A tyrosine at the end of a short helix is the landmark of this site on a KTSC domain-containing protein from Actinomycetes. The binder is a nanobody, and both chains are numbered sequentially, without an antibody numbering scheme. Every structure and outcome here is computed rather than measured.

Target: MRRRAVESSSVRSVGWSDGTLELEYVNGYVYQYLDVPQPTFAALMAASSIGAYVNEHIKPYYDFRES

Starting nanobody: QVQLVESGGGLVQAGGSLRLSCAASGSVSSIIAVGWYRQAPGKERELVAAIRLSSGRPYYADSVKGRFTISRDNAKNTVYLQMNSLKPEDTAVYYCAAKTRLTAGPYWGQGTQVTVSS

That landmark, target Tyr61, starts out surrounded by binder Ala33, Tyr37, Leu47, Ala50, Arg52 and Lys99. Each candidate carries replacements in the template, meaning the best binder so far, and is compared with it.

What happens with Arg52Tyr in CDR2 and Lys99Gln in CDR3?

Prediction: The candidate ranks lower, and no reliable pose emerges. In the template, Arg52 hydrogen-bonds to the backbone of target Tyr61 and forms a salt bridge with Asp63, while Lys99 hydrogen-bonds to target His57. Either loss could matter.

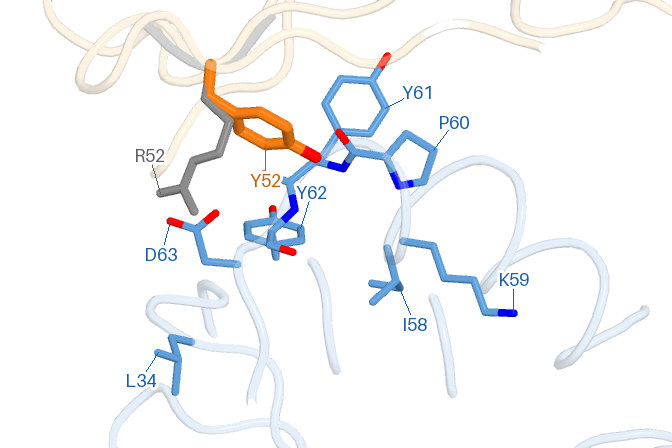
Arg52Tyr overlaid on the template's pose near target Tyr61 and Asp63, with the old side chain gray, the new one orange and target residues blue. These views use one predicted model apiece and draw its polar contacts as dashes; the description keeps to bonds found in a majority of the models.

How does Thr103Arg in CDR3 fare?

Prediction: It ranks about level. Both side chains only graze target Pro39, so the added charge finds no evident partner.

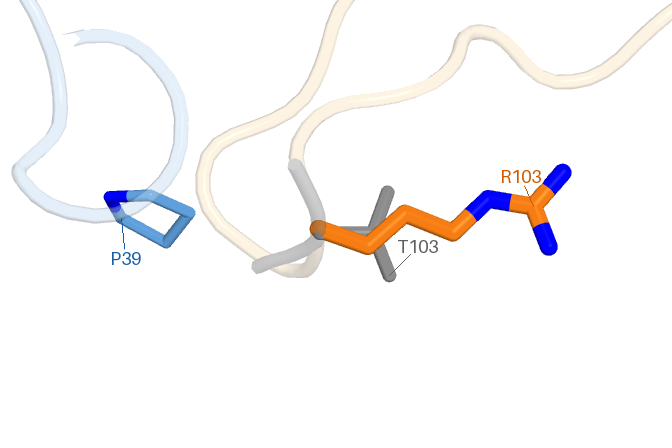
Thr103Arg beside target Pro39.

What does Arg57Leu in CDR2 do?

Prediction: It is computed to be unfavorable, leaving the pose uncertain. Leucine cannot reproduce the arginine's salt bridge with target Asp63, a plausible reason.

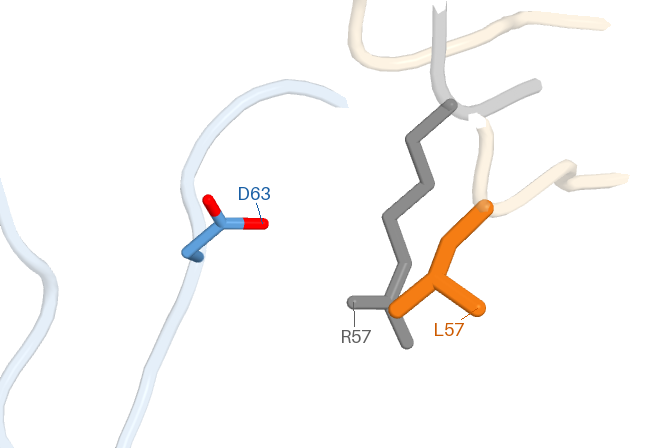
Arg57Leu beside target Asp63.

What follows from Gly35Leu in CDR1?

Prediction: The ranking hardly moves. Leucine rests against target Tyr61, which glycine scarcely reaches, but the pose shifts. Binder Ile32 and Arg52 find new contacts, while Ala50 leaves target Tyr61 and Lys99 loses its hydrogen bond. Gains and losses seem to cancel.

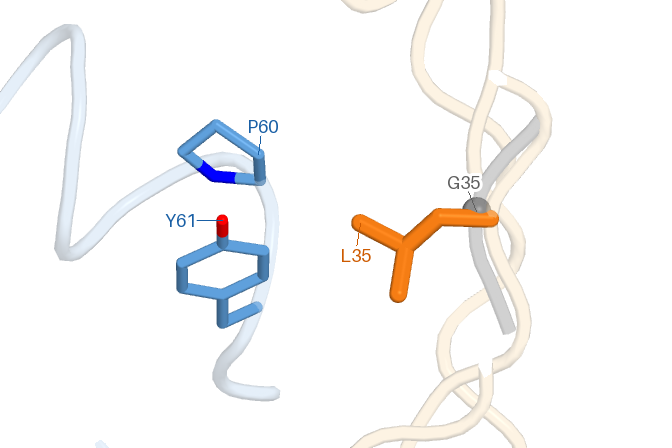
Gly35Leu near target Pro60 and Tyr61, with the old binder overlaid on the new pose.

And Tyr59Leu in CDR2?

Prediction: This candidate ranks lower and has no dependable pose. The tyrosine lies against target Pro60. Aromatic rings pair well with proline, and branched leucine probably makes a poorer surface for it.

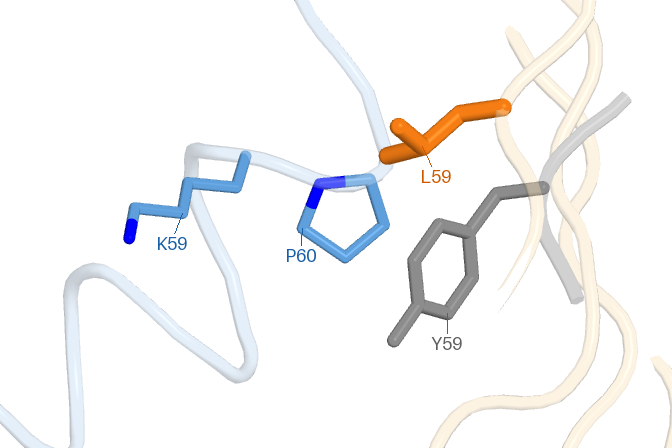
Tyr59Leu near target Lys59 and Pro60.

What comes of Ile32Leu in CDR1?

Prediction: The result is essentially a tie. Isoleucine contacts target Pro37 and Tyr62, whereas leucine keeps only Pro37, and binder Lys99 stops leaning on target His57. These losses appear to cost little.

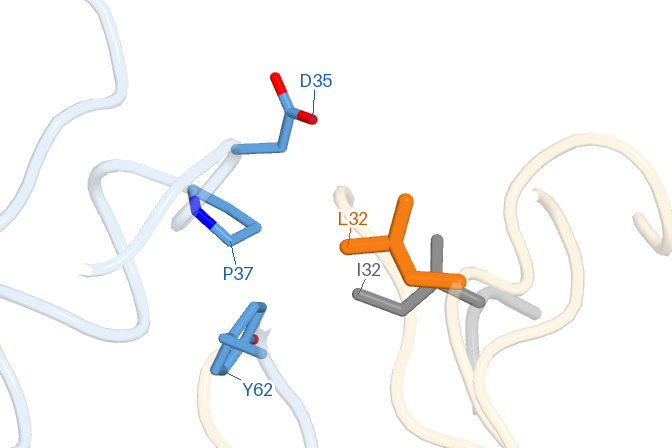
Ile32Leu near target Asp35, Pro37 and Tyr62.

How do Ile32Gln in CDR1 and Gly105Glu in CDR3 fare together?

Prediction: The pair ranks far higher and becomes the template. Glutamine gives up target Tyr62 but stays against Pro37, and its amide adds a hydrogen bond to the backbone of target Asp35. Binder position 105 has no stable contact before or after, and Lys99 lets go of target His57. The new bond is an appealing explanation, but neither replacement is tested alone.

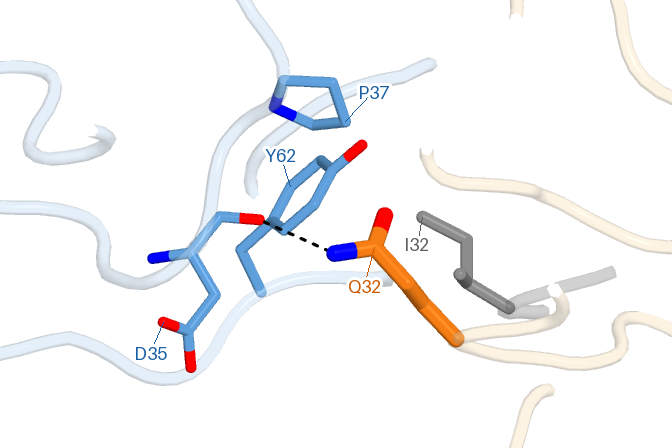
Ile32Gln near target Asp35, Pro37 and Tyr62.

What about Gln32Asp in CDR1 with Ala104Pro in CDR3?

Prediction: The combination is computed to be strongly unfavorable. The shorter aspartate loses the bond to target Asp35, brings a like charge near it and only brushes Pro37. Proline keeps alanine's contact with target Pro39 and adds Ala43, but also constrains the loop. Either could be responsible.

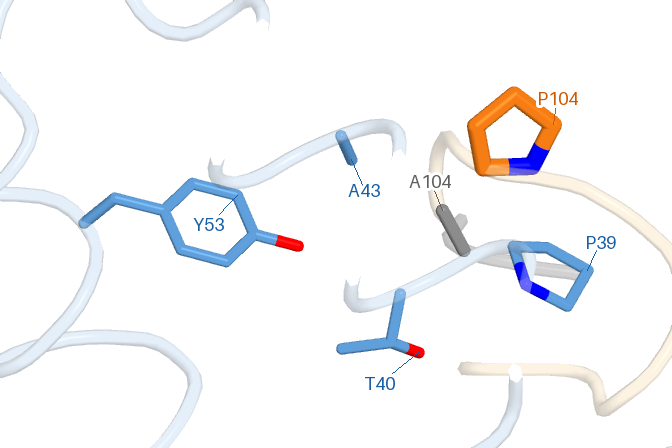
Ala104Pro near target Pro39, Thr40, Ala43 and Tyr53.

What is the effect of Gly35Tyr in CDR1?

Prediction: It ranks far lower, with no trustworthy pose. Glycine just reaches target Tyr61, and leucine here already shifts the earlier template's pose, so a bulky ring probably exceeds the available room.

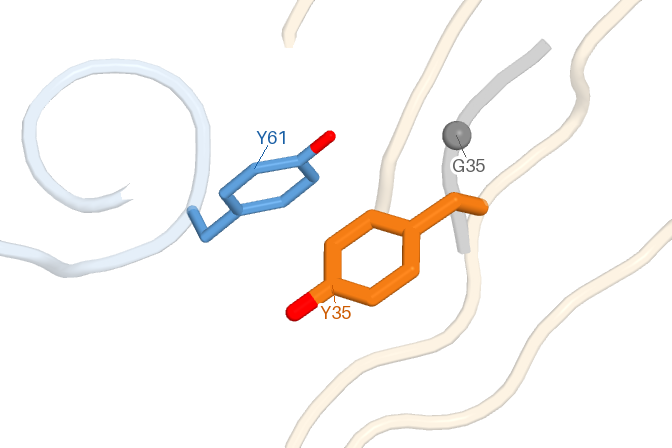
Gly35Tyr beside target Tyr61.

Where does Pro106Asn in CDR3 lead?

Prediction: It ranks higher and is carried forward. Neither residue holds a lasting contact with the target, yet binder Lys99 regains its hydrogen bond and packing with target His57, and Gln32 bonds to target Tyr62. Removing proline's backbone constraint may let the loop settle better.

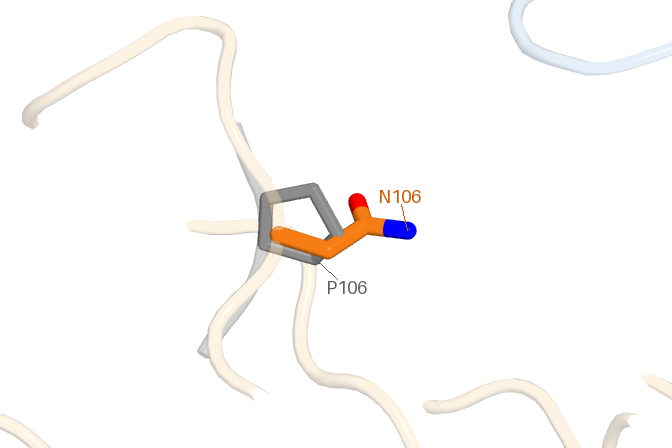
Pro106Asn, with no target residue close enough to be drawn.

How do Leu102Tyr and Thr103Arg in CDR3 compare?

Prediction: Together they rank higher, giving a new template. Both positions still just skim target Pro39, the latter also Thr40, and binder Gln32 loses its bond to target Tyr62. The contacts do not explain the gain. Thr103Arg alone is neutral on the starting design, which hints at the tyrosine without isolating it.

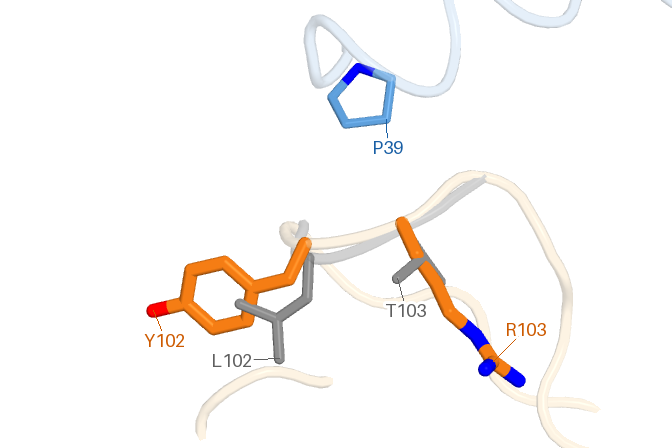
Leu102Tyr and Thr103Arg beside target Pro39.

What if Gly35Tyr in CDR1 accompanies Lys99Ile in CDR3?

Prediction: The candidate ranks far lower and yields no convincing pose. It repeats the likely crowding at target Tyr61 and removes the amine that bonds to target His57. Gly35Tyr is already costly alone, so this says little about the isoleucine.

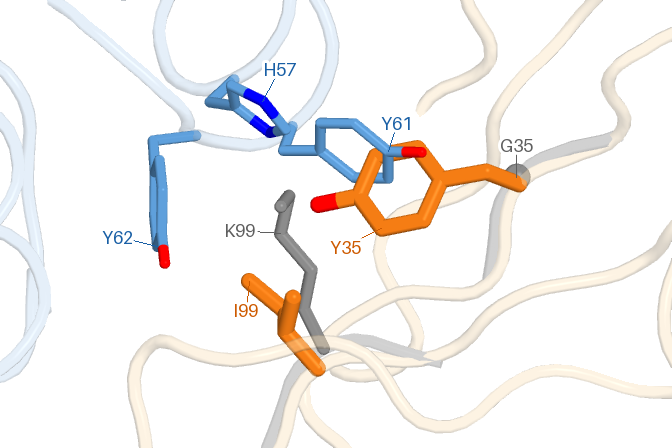
Gly35Tyr and Lys99Ile overlaid on the template's pose near target His57, Tyr61 and Tyr62.

What does Arg52Tyr in CDR2 do by itself?

Prediction: It is computed to be highly unfavorable. Tyrosine preserves arginine's packing against target Tyr62 but not its hydrogen bond to the Tyr61 backbone. Packing alone apparently cannot substitute for a long, flexible donor.

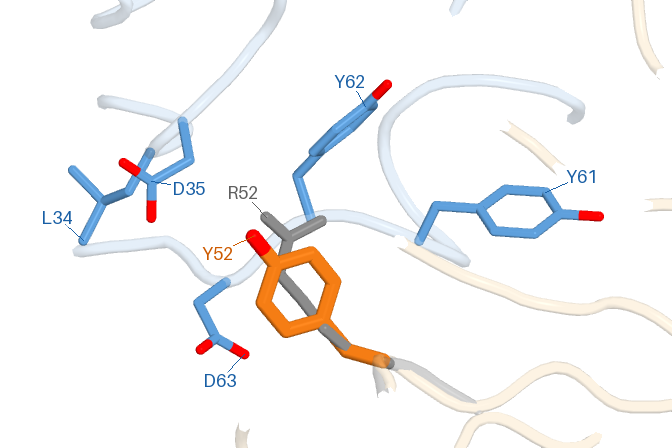
Arg52Tyr near target Tyr61, Tyr62 and Asp63.

How does Ser55Pro in CDR2 fare with Tyr102Leu in CDR3?

Prediction: The pair ranks lower. Faint contacts with target Asp63 and Pro39, respectively, disappear. Binder Gln32 gains hydrogen bonds to target Asp35 and Tyr62, but Arg52 trades its bond to the target Tyr61 backbone for packing against that residue. Proline may distort CDR2, or the tyrosine may be missed.

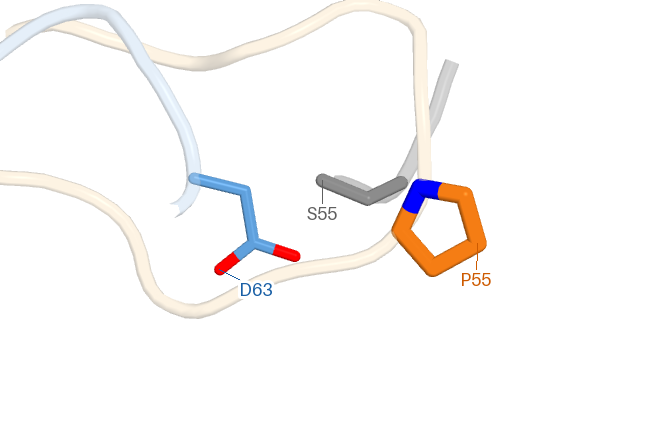
Ser55Pro near target Asp63.

What results from Arg57Lys and Tyr59Lys in CDR2?

Prediction: This candidate ranks much lower. In this template Arg57 only brushes target Asp63 and Phe64, and lysine keeps just the Asp63 contact. Binder Lys59 still meets target Pro60 and adds a bond to the backbone of target Lys59, but binder Leu47 loses target Tyr61. The missing ring may matter, though the replacements cannot be separated.

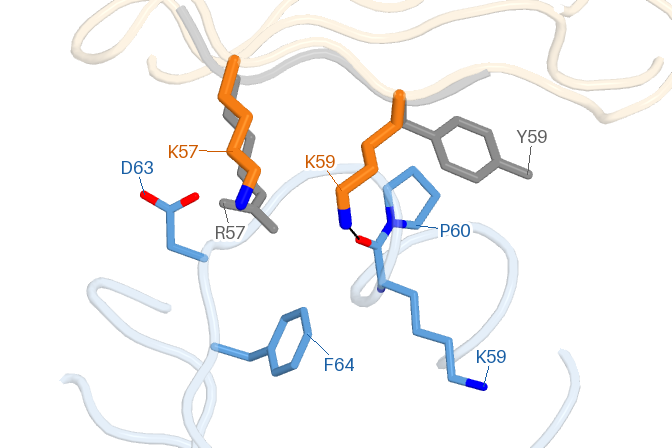
Arg57Lys and Tyr59Lys near target Lys59, Pro60, Asp63 and Phe64.

And Ser55Leu with Tyr59Asn, both in CDR2?

Prediction: The outcome is computed to be strongly unfavorable. Leucine, like serine, hardly reaches target Asp63, and asparagine still contacts target Pro60, though with a smaller surface. Binder Arg52 shifts its packing from target Tyr62 to Tyr61, and Gln32 bonds to Tyr62. Losing the ring is again a possible cause, but the leucine may contribute.

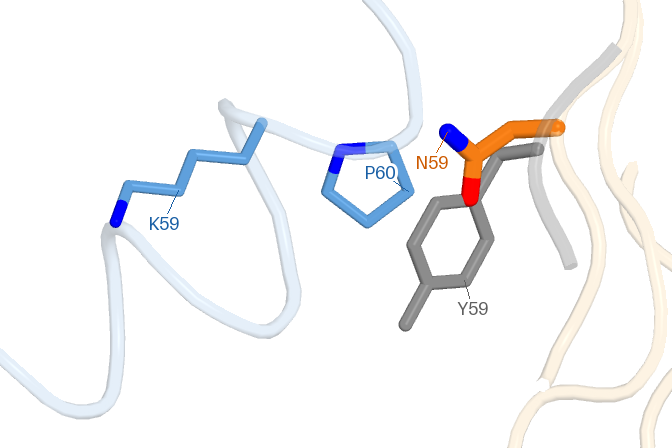
Tyr59Asn near target Lys59 and Pro60.

What does Lys99Ile in CDR3 do alone?

Prediction: It ranks far lower. Isoleucine contacts target Tyr61 and Tyr62 but abandons His57, and binder Leu47 loses target Tyr61. Lysine's reach and polar tip seem to suit this spot. Since earlier candidates lose the His57 bond without falling behind, that bond is probably only part of the reason.

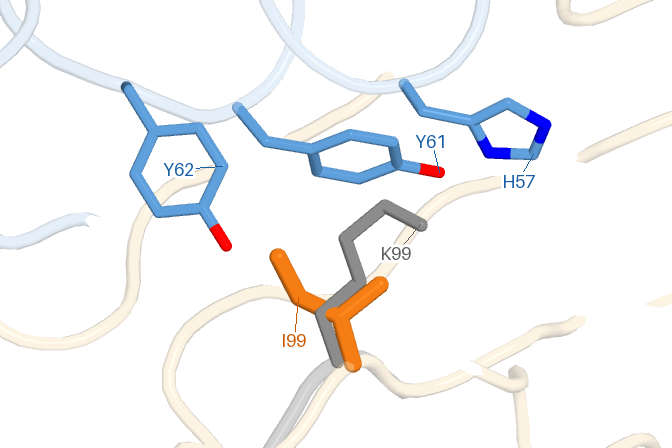
Lys99Ile near target His57, Tyr61 and Tyr62.

The best design overall carries Ile32Gln, Leu102Tyr, Thr103Arg, Gly105Glu and Pro106Asn. It ranks far higher than the start, and its interface is predicted with confidence.

Final nanobody: QVQLVESGGGLVQAGGSLRLSCAASGSVSSIQAVGWYRQAPGKERELVAAIRLSSGRPYYADSVKGRFTISRDNAKNTVYLQMNSLKPEDTAVYYCAAKTRYRAENYWGQGTQVTVSS

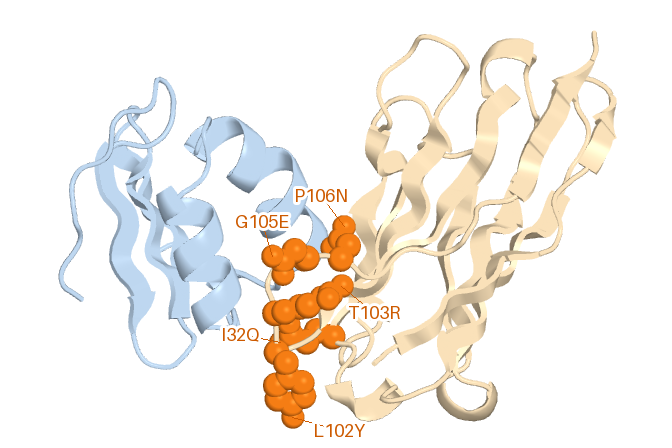
The final complex, with the target pale blue, the binder pale orange and the side chains that differ from the start as orange spheres.

What does this target want from a binder?

The predictions favor a snug enclosure for target Tyr61: small binder Ala33 and Ala50, hydrophobic Leu47, and Tyr37, which hydrogen-bonds to it and rests on target Glu56. They favor long donors in binder Arg52, for the target Tyr61 backbone, and Lys99, for target His57. An aromatic ring at binder position 59 suits target Pro60, and glutamine at binder position 32 reaches the target Asp35 backbone while covering Pro37. In CDR3, they prefer Asn106 to proline, and Tyr102 with Arg103, although none makes a firm contact.

They disfavor tyrosine at binder positions 35 and 52, isoleucine at 99 and, on the starting design, leucine at 57 or 59. Aspartate at binder position 32 and proline at 55 or 104 are suspect, but appear only alongside other replacements.